# Side-chain swaps in a minibinder against a bacterial endonuclease

The starting design is a helical minibinder of 75 residues, modelled against an endonuclease from the Terrabacteria group, or possibly one domain of it.

Target sequence: MPKSYNRDLILLAQDLRRNMTEQEKRLWYCFLRHHSLRFQRQKVIDPFIVDFYCAHAHLCIELDGDQHYTEEGLLYDAKRTRILNRYSLQVVRFSNSDVNNNFAAVCMSIDNEVKKQEHSLAENKNKQGEDKLDTGR

Starting design: MSEPMRLLKRLKEKFGEDSLRRVVKDAFGFATPEDRSELIRAFLKFRKTGSPKALERVFEIAKKYLPSDYRKVLS

Computed backbone of the complex, before any changes:
Amino acid sequence: MPKSYNRDLILLAQDLRRNMTEQEKRLWYCFLRHHSLRFQRQKVIDPFIVDFYCAHAHLCIELDGDQHYTEEGLLYDAKRTRILNRYSLQVVRFSNSDVNNNFAAVCMSIDNEVKKQEHSLAENKNKQGEDKLDTGR
Amino acid sequence: MSEPMRLLKRLKEKFGEDSLRRVVKDAFGFATPEDRSELIRAFLKFRKTGSPKALERVFEIAKKYLPSDYRKVLS
């Protein structure tokens, strides 16, 4: 694992945490910081830095500008999501407009996704327990 | 106003006040390892010093990895 890219990525993440957008501040201070699950800001998940991350729920949250929803922008987002899905991470995206104008709905969506992820992960954990006996270990 | 600062102003007008930060995060994720290191160093130098040359370097690298609507503004 190359250490030079790791340091650069960590430094960038630190700068982003010190310089949050208004929408990031709102979501963090009004909701995520007070959530029962631990969320982290600007989490390095190589090669990306995701806006918010919950390890327990395997969940990434990303906030995007409204103009990011062009056809090419959506394909770009799909490519990023596909890479994060290979880490077994689910990605939810909200526009800055959603955070500004529909904040309660954003928070509800996050809680619903957390619940969905917790259920899915519990099912996988039970399945792994059964499969562990099959390996003869 | 220098050319990189004019481009930054246009970027913010079209994509919002946080657009430089988004440009860097998006470009970084798809950049080669060599370009990633230079992109971050240039961005952090710009953040620390306000250097138009550092900002120019950010844009030169980032536009190679961005969707066309960003590239048009940065061209």
């Amino acid at each position: 694992m190359p250490k030079s890219y790791n340091r650069d990525l960590i430094l960038l993440a630190q700068d982003l945490r010190r310089n949050m957008t208004e929408q990031e501040k709102r979501l963090w201070y009004c909701f995520l910081r007070h959530h029962s699950l631990r969320f982290q800001r600007q989490k390095v998940i190589d090669p990306f830095i995701v806006d918010f991350y919950c390890a327990h729920a395997h969940l990434c949250i990303e906030l995007d500008g409204d103009q990011h929803y062009t056809e090419e922008g959506l394909l770009y987002d799909a490519k990023r999501t596909r890479i994060l899905n290979r880490y077994s991470l689910q990605v939810v995206r909200f526009s800055n407009s959603d955070v500004n104008n529909n904040f309660a709905a954003v928070c509800m969506s996050i809680d619903n996704e957390v619940k969905k992820q917790e259920h899915s992960l519990a099912e996988n954990k039970n399945k792994q327990g059964e499969d562990k006996l099959d390996t003869g270990r | 106003m220098s050319e990189p600062m004019r481009l930054l102003k246009r970027l913010k007008e079209k994509f919002g006040e946080d657009s430089l930060r988004r440009v860097v995060k998006d470009a970084f994720g798809f950049a080669t390892p060599e370009d990633r290191s230079e992109l971050i160093r240039a961005f952090l130098k710009f953040r620390k010093t306000g250097s138009p040359k550092a900002l120019e370097r950010v844009f030169e690298i980032a536009k190679k990895y961005l969707p066309s609507d960003y590239r048009k503004v940065l061209s």

The binder rests mainly on its second and third helices. They cover the target's nonpolar Leu9, Leu11, Leu12 and Leu16 and reach polar residues including Asp15, Glu24 and Asp51. The region around the binder's last loop meets target Glu72 and Tyr76.

Structures and outcomes alike are computed rather than measured, so every binding effect is a prediction. Each step is compared with the parent, the best design so far, and its swaps are carried forward only if it ranks higher.

## 1. Binder Phe15 and Asp26

Threonine goes in place of Phe15, which grazes target Gln67, and leucine in place of Asp26, which rests on target Tyr76. The variant is likely on par with the parent. Both new residues keep these contacts, which may explain the tolerance.

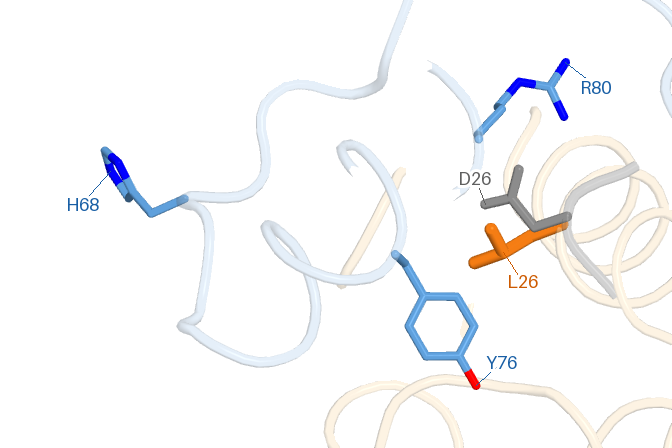
Leucine (orange) in place of binder Asp26 (gray), with target His68, Tyr76 and Arg80 in blue. Here and below, any dashes link polar atoms that lie close in one sampled model; the discussion ignores those that don't recur across predictions.

## 2. Binder Lys25

Valine goes in place of Lys25, a second-helix residue that lies against target Leu16 and Ile49, hydrogen-bonds to Gln42 and forms a salt bridge with Asp51. With this swap, the binder is expected to bind less avidly. Valine keeps only the Leu16 contact, presumably because it lacks lysine's reach and charged tip.

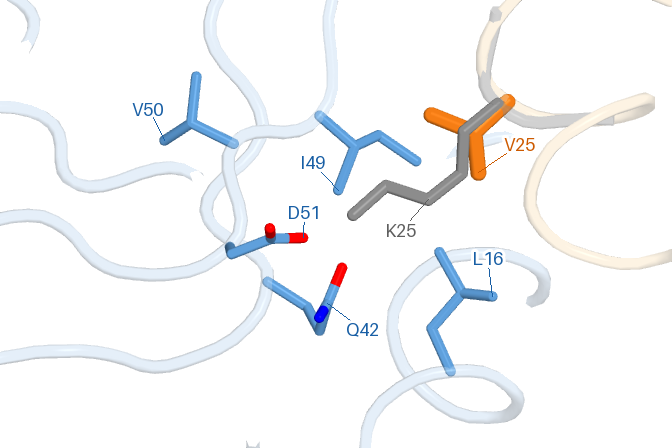
Valine in place of binder Lys25, with target Leu16, Gln42, Ile49 and Asp51.

## 3. Binder Phe15

Glycine goes in place of Phe15, which brushes target Gln67 from the first helix. The predicted binding outlook is neutral. Glycine makes no lasting contact, and although a few contacts shift elsewhere, the ring appears dispensable.

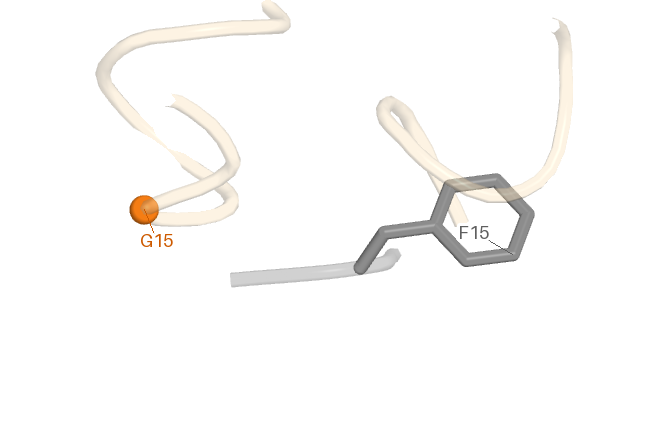
Glycine in place of binder Phe15, with the old binder overlaid on the new pose and no target residue near enough to draw.

## 4. Binder Pro67

Glutamate goes in place of Pro67, a loop residue resting on target Glu72 and Tyr76. Computed binding is essentially unaltered. Glutamate leaves Tyr76 and lies against the like-charged Glu72, a repulsion that water may screen.

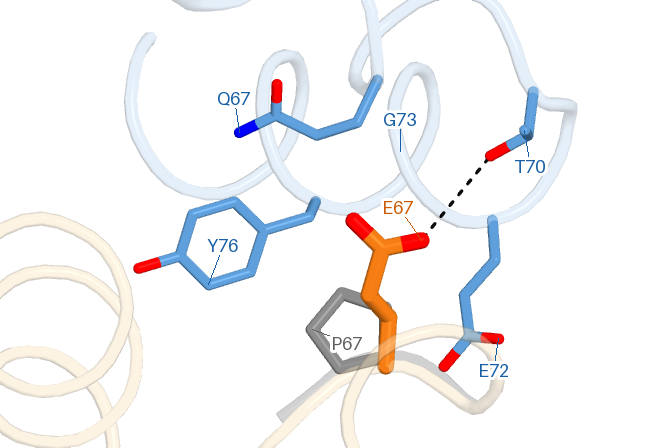
Glutamate in place of binder Pro67, with target Glu72 and Tyr76.

## 5. Binder Leu44 and Tyr65

Histidine goes in place of Leu44, which contacts target Leu11 and Asp15, and leucine in place of Tyr65, whose backbone hydrogen-bonds to target Tyr76. The pair is predicted to make a poorer binder than the parent. His44 trades its contacts for a hydrogen bond to the backbone of target Asp8, Leu65 only grazes Tyr76, and binder Arg21 loses its salt bridge to target Glu24. Either swap could be responsible.

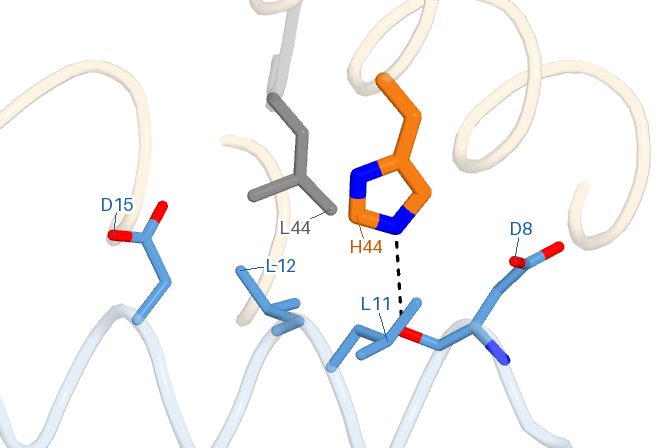
Histidine in place of binder Leu44, with target Asp8, Leu11, Leu12 and Asp15.

## 6. Binder Arg21

Leucine goes in place of Arg21 in the second helix. The arginine lies along target Leu16 and Thr21, hydrogen-bonds to the backbone of Leu16 and Asn19, and pairs with Glu24. With leucine, the binder is expected to bind less avidly. Of these contacts only the nonpolar one with Leu16 survives, suggesting that the polar interactions matter.

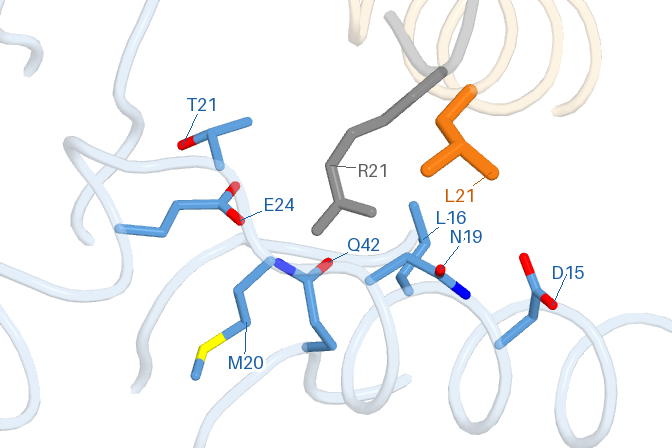
Leucine in place of binder Arg21, with target Leu16, Asn19, Thr21 and Glu24.

## 7. Binder Arg47

Glutamate goes in place of Arg47, a third-helix residue that forms a salt bridge with target Asp15 and a hydrogen bond with Asn19. The predicted outlook is probably negative, though uncertain. Both interactions disappear, and the new carboxylate sits near Asp15, where it plausibly meets repulsion.

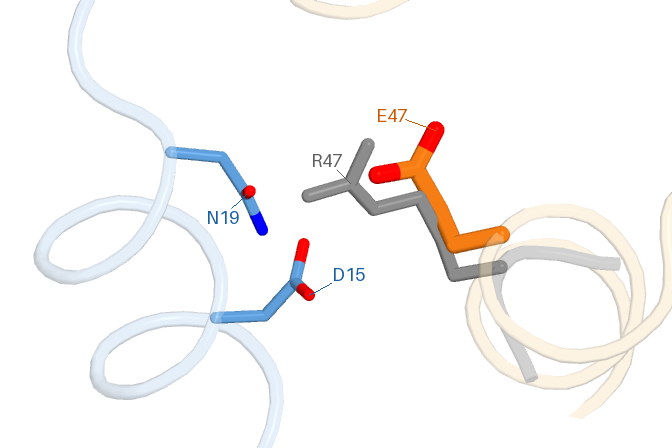
Glutamate in place of binder Arg47, with target Asp15 and Asn19.

## 8. Binder Tyr70

Histidine goes in place of Tyr70, a fifth-helix residue with no consistent target contact. Computed binding stays about the same. Histidine does not engage the target either, so there seems little to gain or lose.

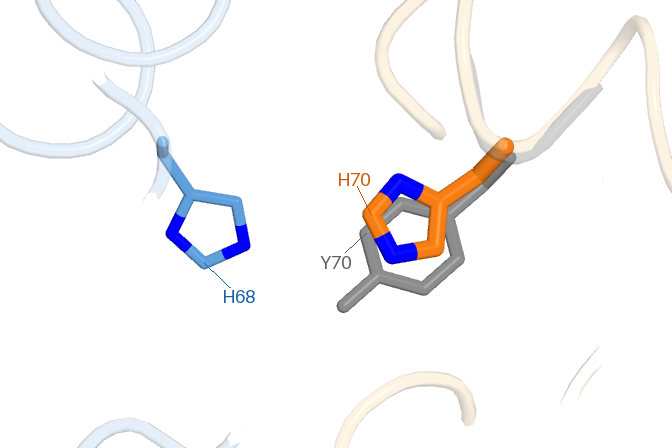
Histidine in place of binder Tyr70, with target His68.

## 9. Binder Pro67

Lysine goes in place of Pro67, which lies against target Glu72 and Tyr76. The variant is likely on par with the parent. Lysine keeps both contacts but forms no salt bridge with Glu72. As glutamate is also tolerated, charge appears to matter little here.

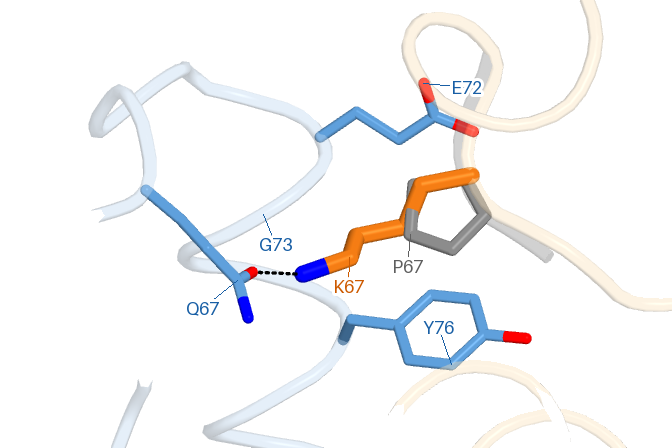
Lysine in place of binder Pro67, with target Glu72 and Tyr76.

## 10. Binder Leu44

Glutamate goes in place of Leu44, which meets target Leu11 and Asp15 from the third helix. With this swap, the binder is expected to bind far less avidly. Glu44 finds no stable partner, and binder Phe28 and Arg36 lose touch with target Pro47. A carboxylate probably suits neither the nonpolar Leu11 nor the acidic Asp15.

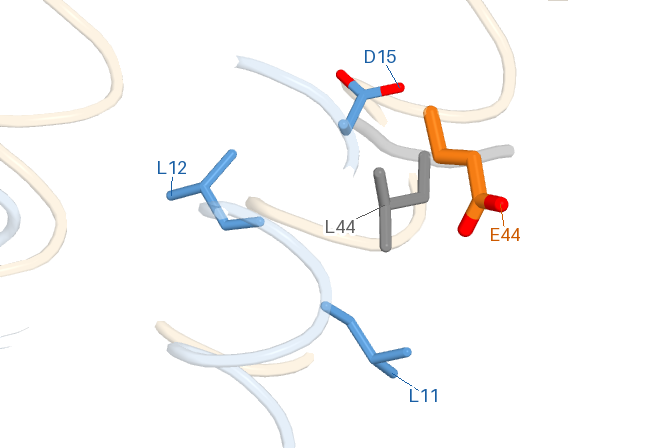
Glutamate in place of binder Leu44, with target Leu11, Leu12 and Asp15.

## 11. Binder Phe15 and Ile40

Leucine goes in place of Phe15, which skims target Gln67, and phenylalanine in place of Ile40, which rests on target Asp8 and Leu12. The predicted outlook is neutral. Leu15 settles against Gln67, and Phe40 covers target Leu11 and Leu12, while binder Leu44 loses Leu11. The nonpolar contacts seem to be redistributed without net benefit.

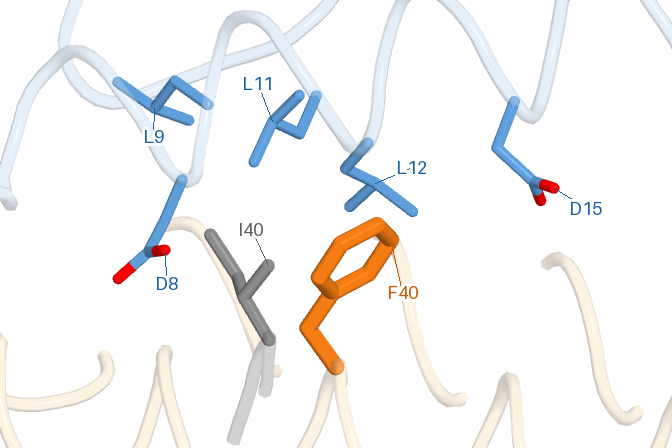
Phenylalanine in place of binder Ile40, with target Asp8, Leu11 and Leu12.

## 12. Binder Arg47

Asparagine goes in place of Arg47, the partner of target Asp15 and Asn19. Computed binding is essentially unaltered. Asn47 gives up Asn19 but hydrogen-bonds to Asp15, which suggests that a neutral donor can stand in for the salt bridge. Binder Asp18 also gains a hydrogen bond to target Asn96.

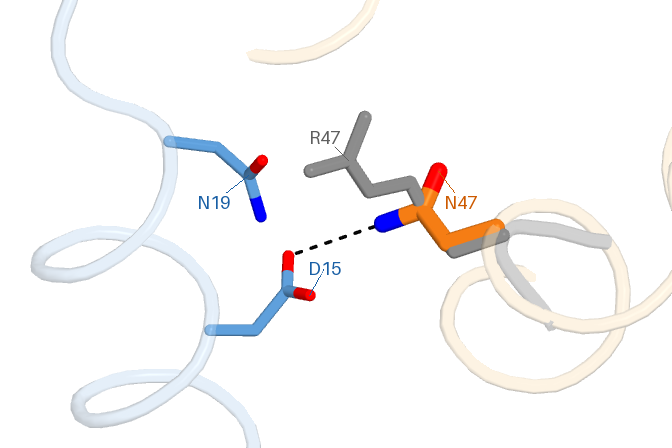
Asparagine in place of binder Arg47, with target Asp15 and Asn19.

## 13. Binder Leu44

Alanine goes in place of Leu44, which leans on target Leu11 and Asp15. The variant is predicted to be a poorer binder than the parent. Alanine holds neither contact. Because it adds no charge, the loss points to a need for nonpolar bulk.

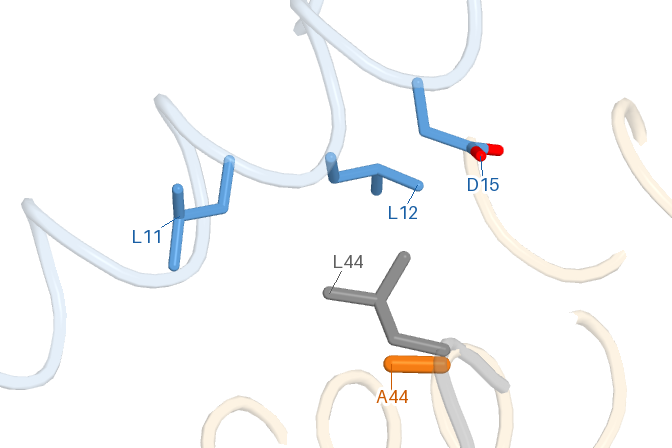
Alanine in place of binder Leu44, with target Leu11, Leu12 and Asp15.

## 14. Binder Arg21

Lysine goes in place of Arg21, which engages target Leu16, Asn19, Thr21 and Glu24. With lysine, the binder is expected to bind much as before. The backbone hydrogen bonds go, but the Leu16 contact and Glu24 salt bridge remain. Set beside the leucine variant, this suggests that positive charge is the key feature.

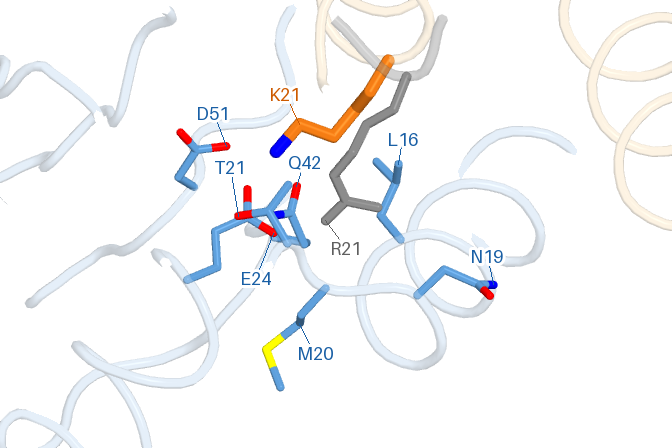
Lysine in place of binder Arg21, with target Leu16, Asn19 and Glu24.

## 15. Binder Glu17

Lysine goes in place of Glu17, a loop residue with no lasting target contact. The predicted outlook is positive, and this variant becomes the parent. Lys17 only grazes target Glu22, too little contact to explain the gain. Reversing the charge near an acidic part of the target may improve longer-range attraction.

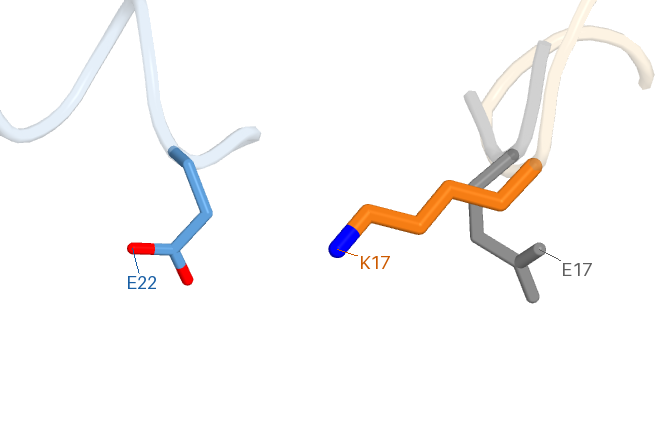
Lysine in place of binder Glu17, with target Glu22.

## 16. Binder Arg47

Tyrosine goes in place of Arg47, which pairs with target Asp15 and hydrogen-bonds to Asn19. Computed binding is far weaker. The ring lies against Asn19 but offers Asp15 nothing. A favorable polar contact with Asp15 thus seems important, although the contacts do not explain why this loss is more pronounced than with glutamate.

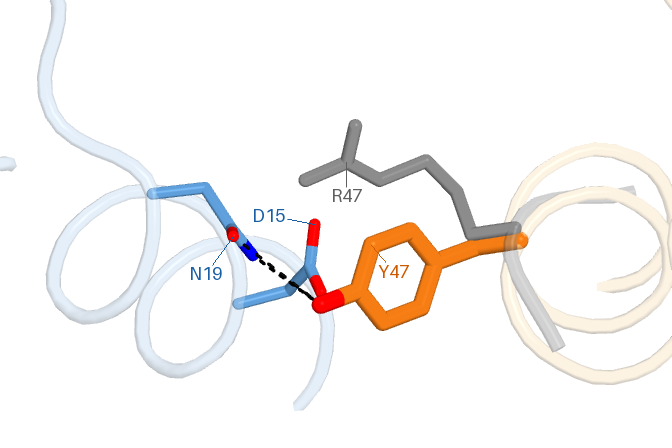
Tyrosine in place of binder Arg47, with target Asp15 and Asn19.

## 17. Binder Asp26 and Tyr70

Methionine goes in place of Asp26, and phenylalanine in place of Tyr70. In this parent, Asp26 hydrogen-bonds to target His68 and contacts Tyr76, while Tyr70 hydrogen-bonds to target Gln67. The variant is predicted to be a better binder and becomes the parent.

Met26 still rests on Tyr76 and hydrogen-bonds to it through its own backbone, but the His68 and Gln67 bonds are gone. Binder Phe28 now reaches target Ile49, and binder Ile40 reaches target Leu9. These added nonpolar contacts may help, but neither swap can be credited alone.

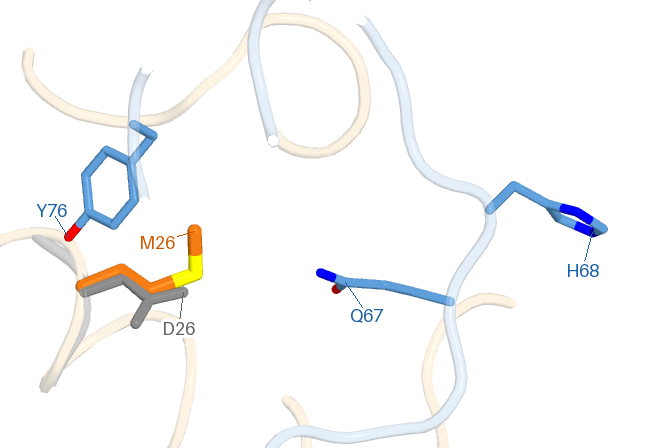
Methionine in place of binder Asp26, with target Gln67, His68 and Tyr76.

## 18. Binder Lys25 and Ser37

Threonine goes in place of Lys25, which engages target Leu16, Gln42, Ile49 and Asp51, and asparagine in place of Ser37, which hydrogen-bonds to target Asp8. With both swaps, the binder is expected to bind far less avidly. Thr25 merely brushes target Leu12 and Leu16, and Asn37 only skims Asp8. The earlier valine variant implicates the lost lysine, though position 37 may contribute.

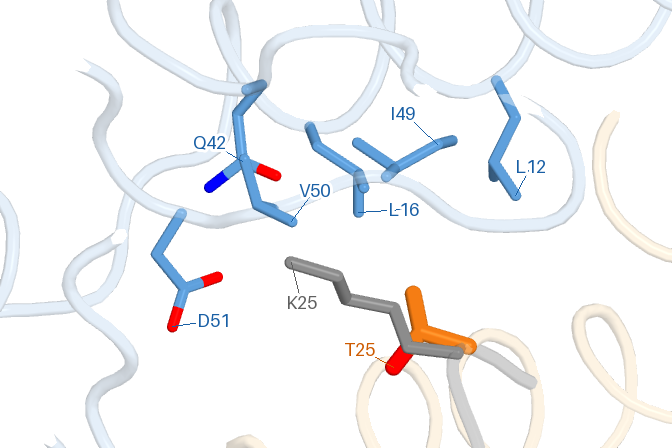
Threonine in place of binder Lys25, with target Leu12, Leu16, Gln42, Ile49 and Asp51.

## 19. Binder Phe28

Valine goes in place of Phe28, a second-helix residue that contacts target Leu9, Leu12, Phe48 and Ile49. Computed binding is tighter, and the swap is kept. Val28 touches only Leu12, while binder Val24 gains contact with target Leu12 and binder Arg36 moves from target Tyr5 and Asp46 to Leu9. A smaller side chain may let the helices settle better, but the contacts alone do not explain the gain.

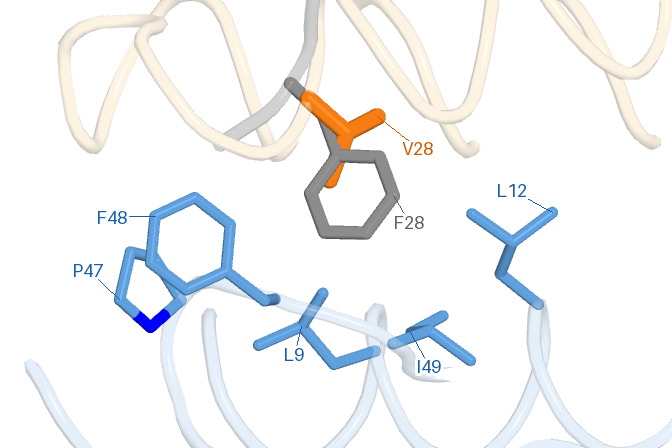
Valine in place of binder Phe28, with target Leu9, Leu12, Phe48 and Ile49.

## The resulting design

The best design has lysine in place of Glu17, methionine in place of Asp26, valine in place of Phe28 and phenylalanine in place of Tyr70. It is predicted to bind far better than the starting design, and its interface is modelled with confidence.

Final design: MSEPMRLLKRLKEKFGKDSLRRVVKMAVGFATPEDRSELIRAFLKFRKTGSPKALERVFEIAKKYLPSDFRKVLS

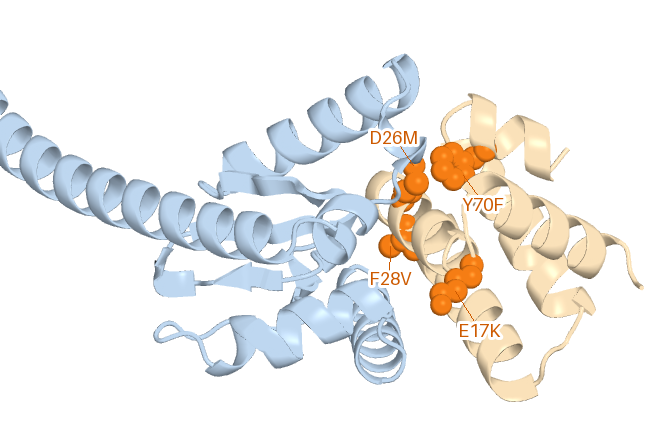
The final complex, with the target pale blue, the binder pale orange and the side chains that differ from the start as orange spheres.

## What this target wants

The predictions favor a nonpolar center flanked by partners for the target's acidic residues. On the binder, they call for leucine at 44 against target Leu11, arginine or lysine at 21 for target Glu24, and lysine at 25 for target Gln42 and Asp51. Position 47 does best with a side chain that bonds to target Asp15, either arginine or asparagine.

They also favor lysine over glutamate at 17, valine over phenylalanine at 28, and methionine at 26 together with phenylalanine at 70. Binder positions 15 and 67 tolerate every swap tried. The predictions argue against short, uncharged side chains at 21 and 25, against alanine and especially glutamate at 44, and against tyrosine and probably glutamate at 47.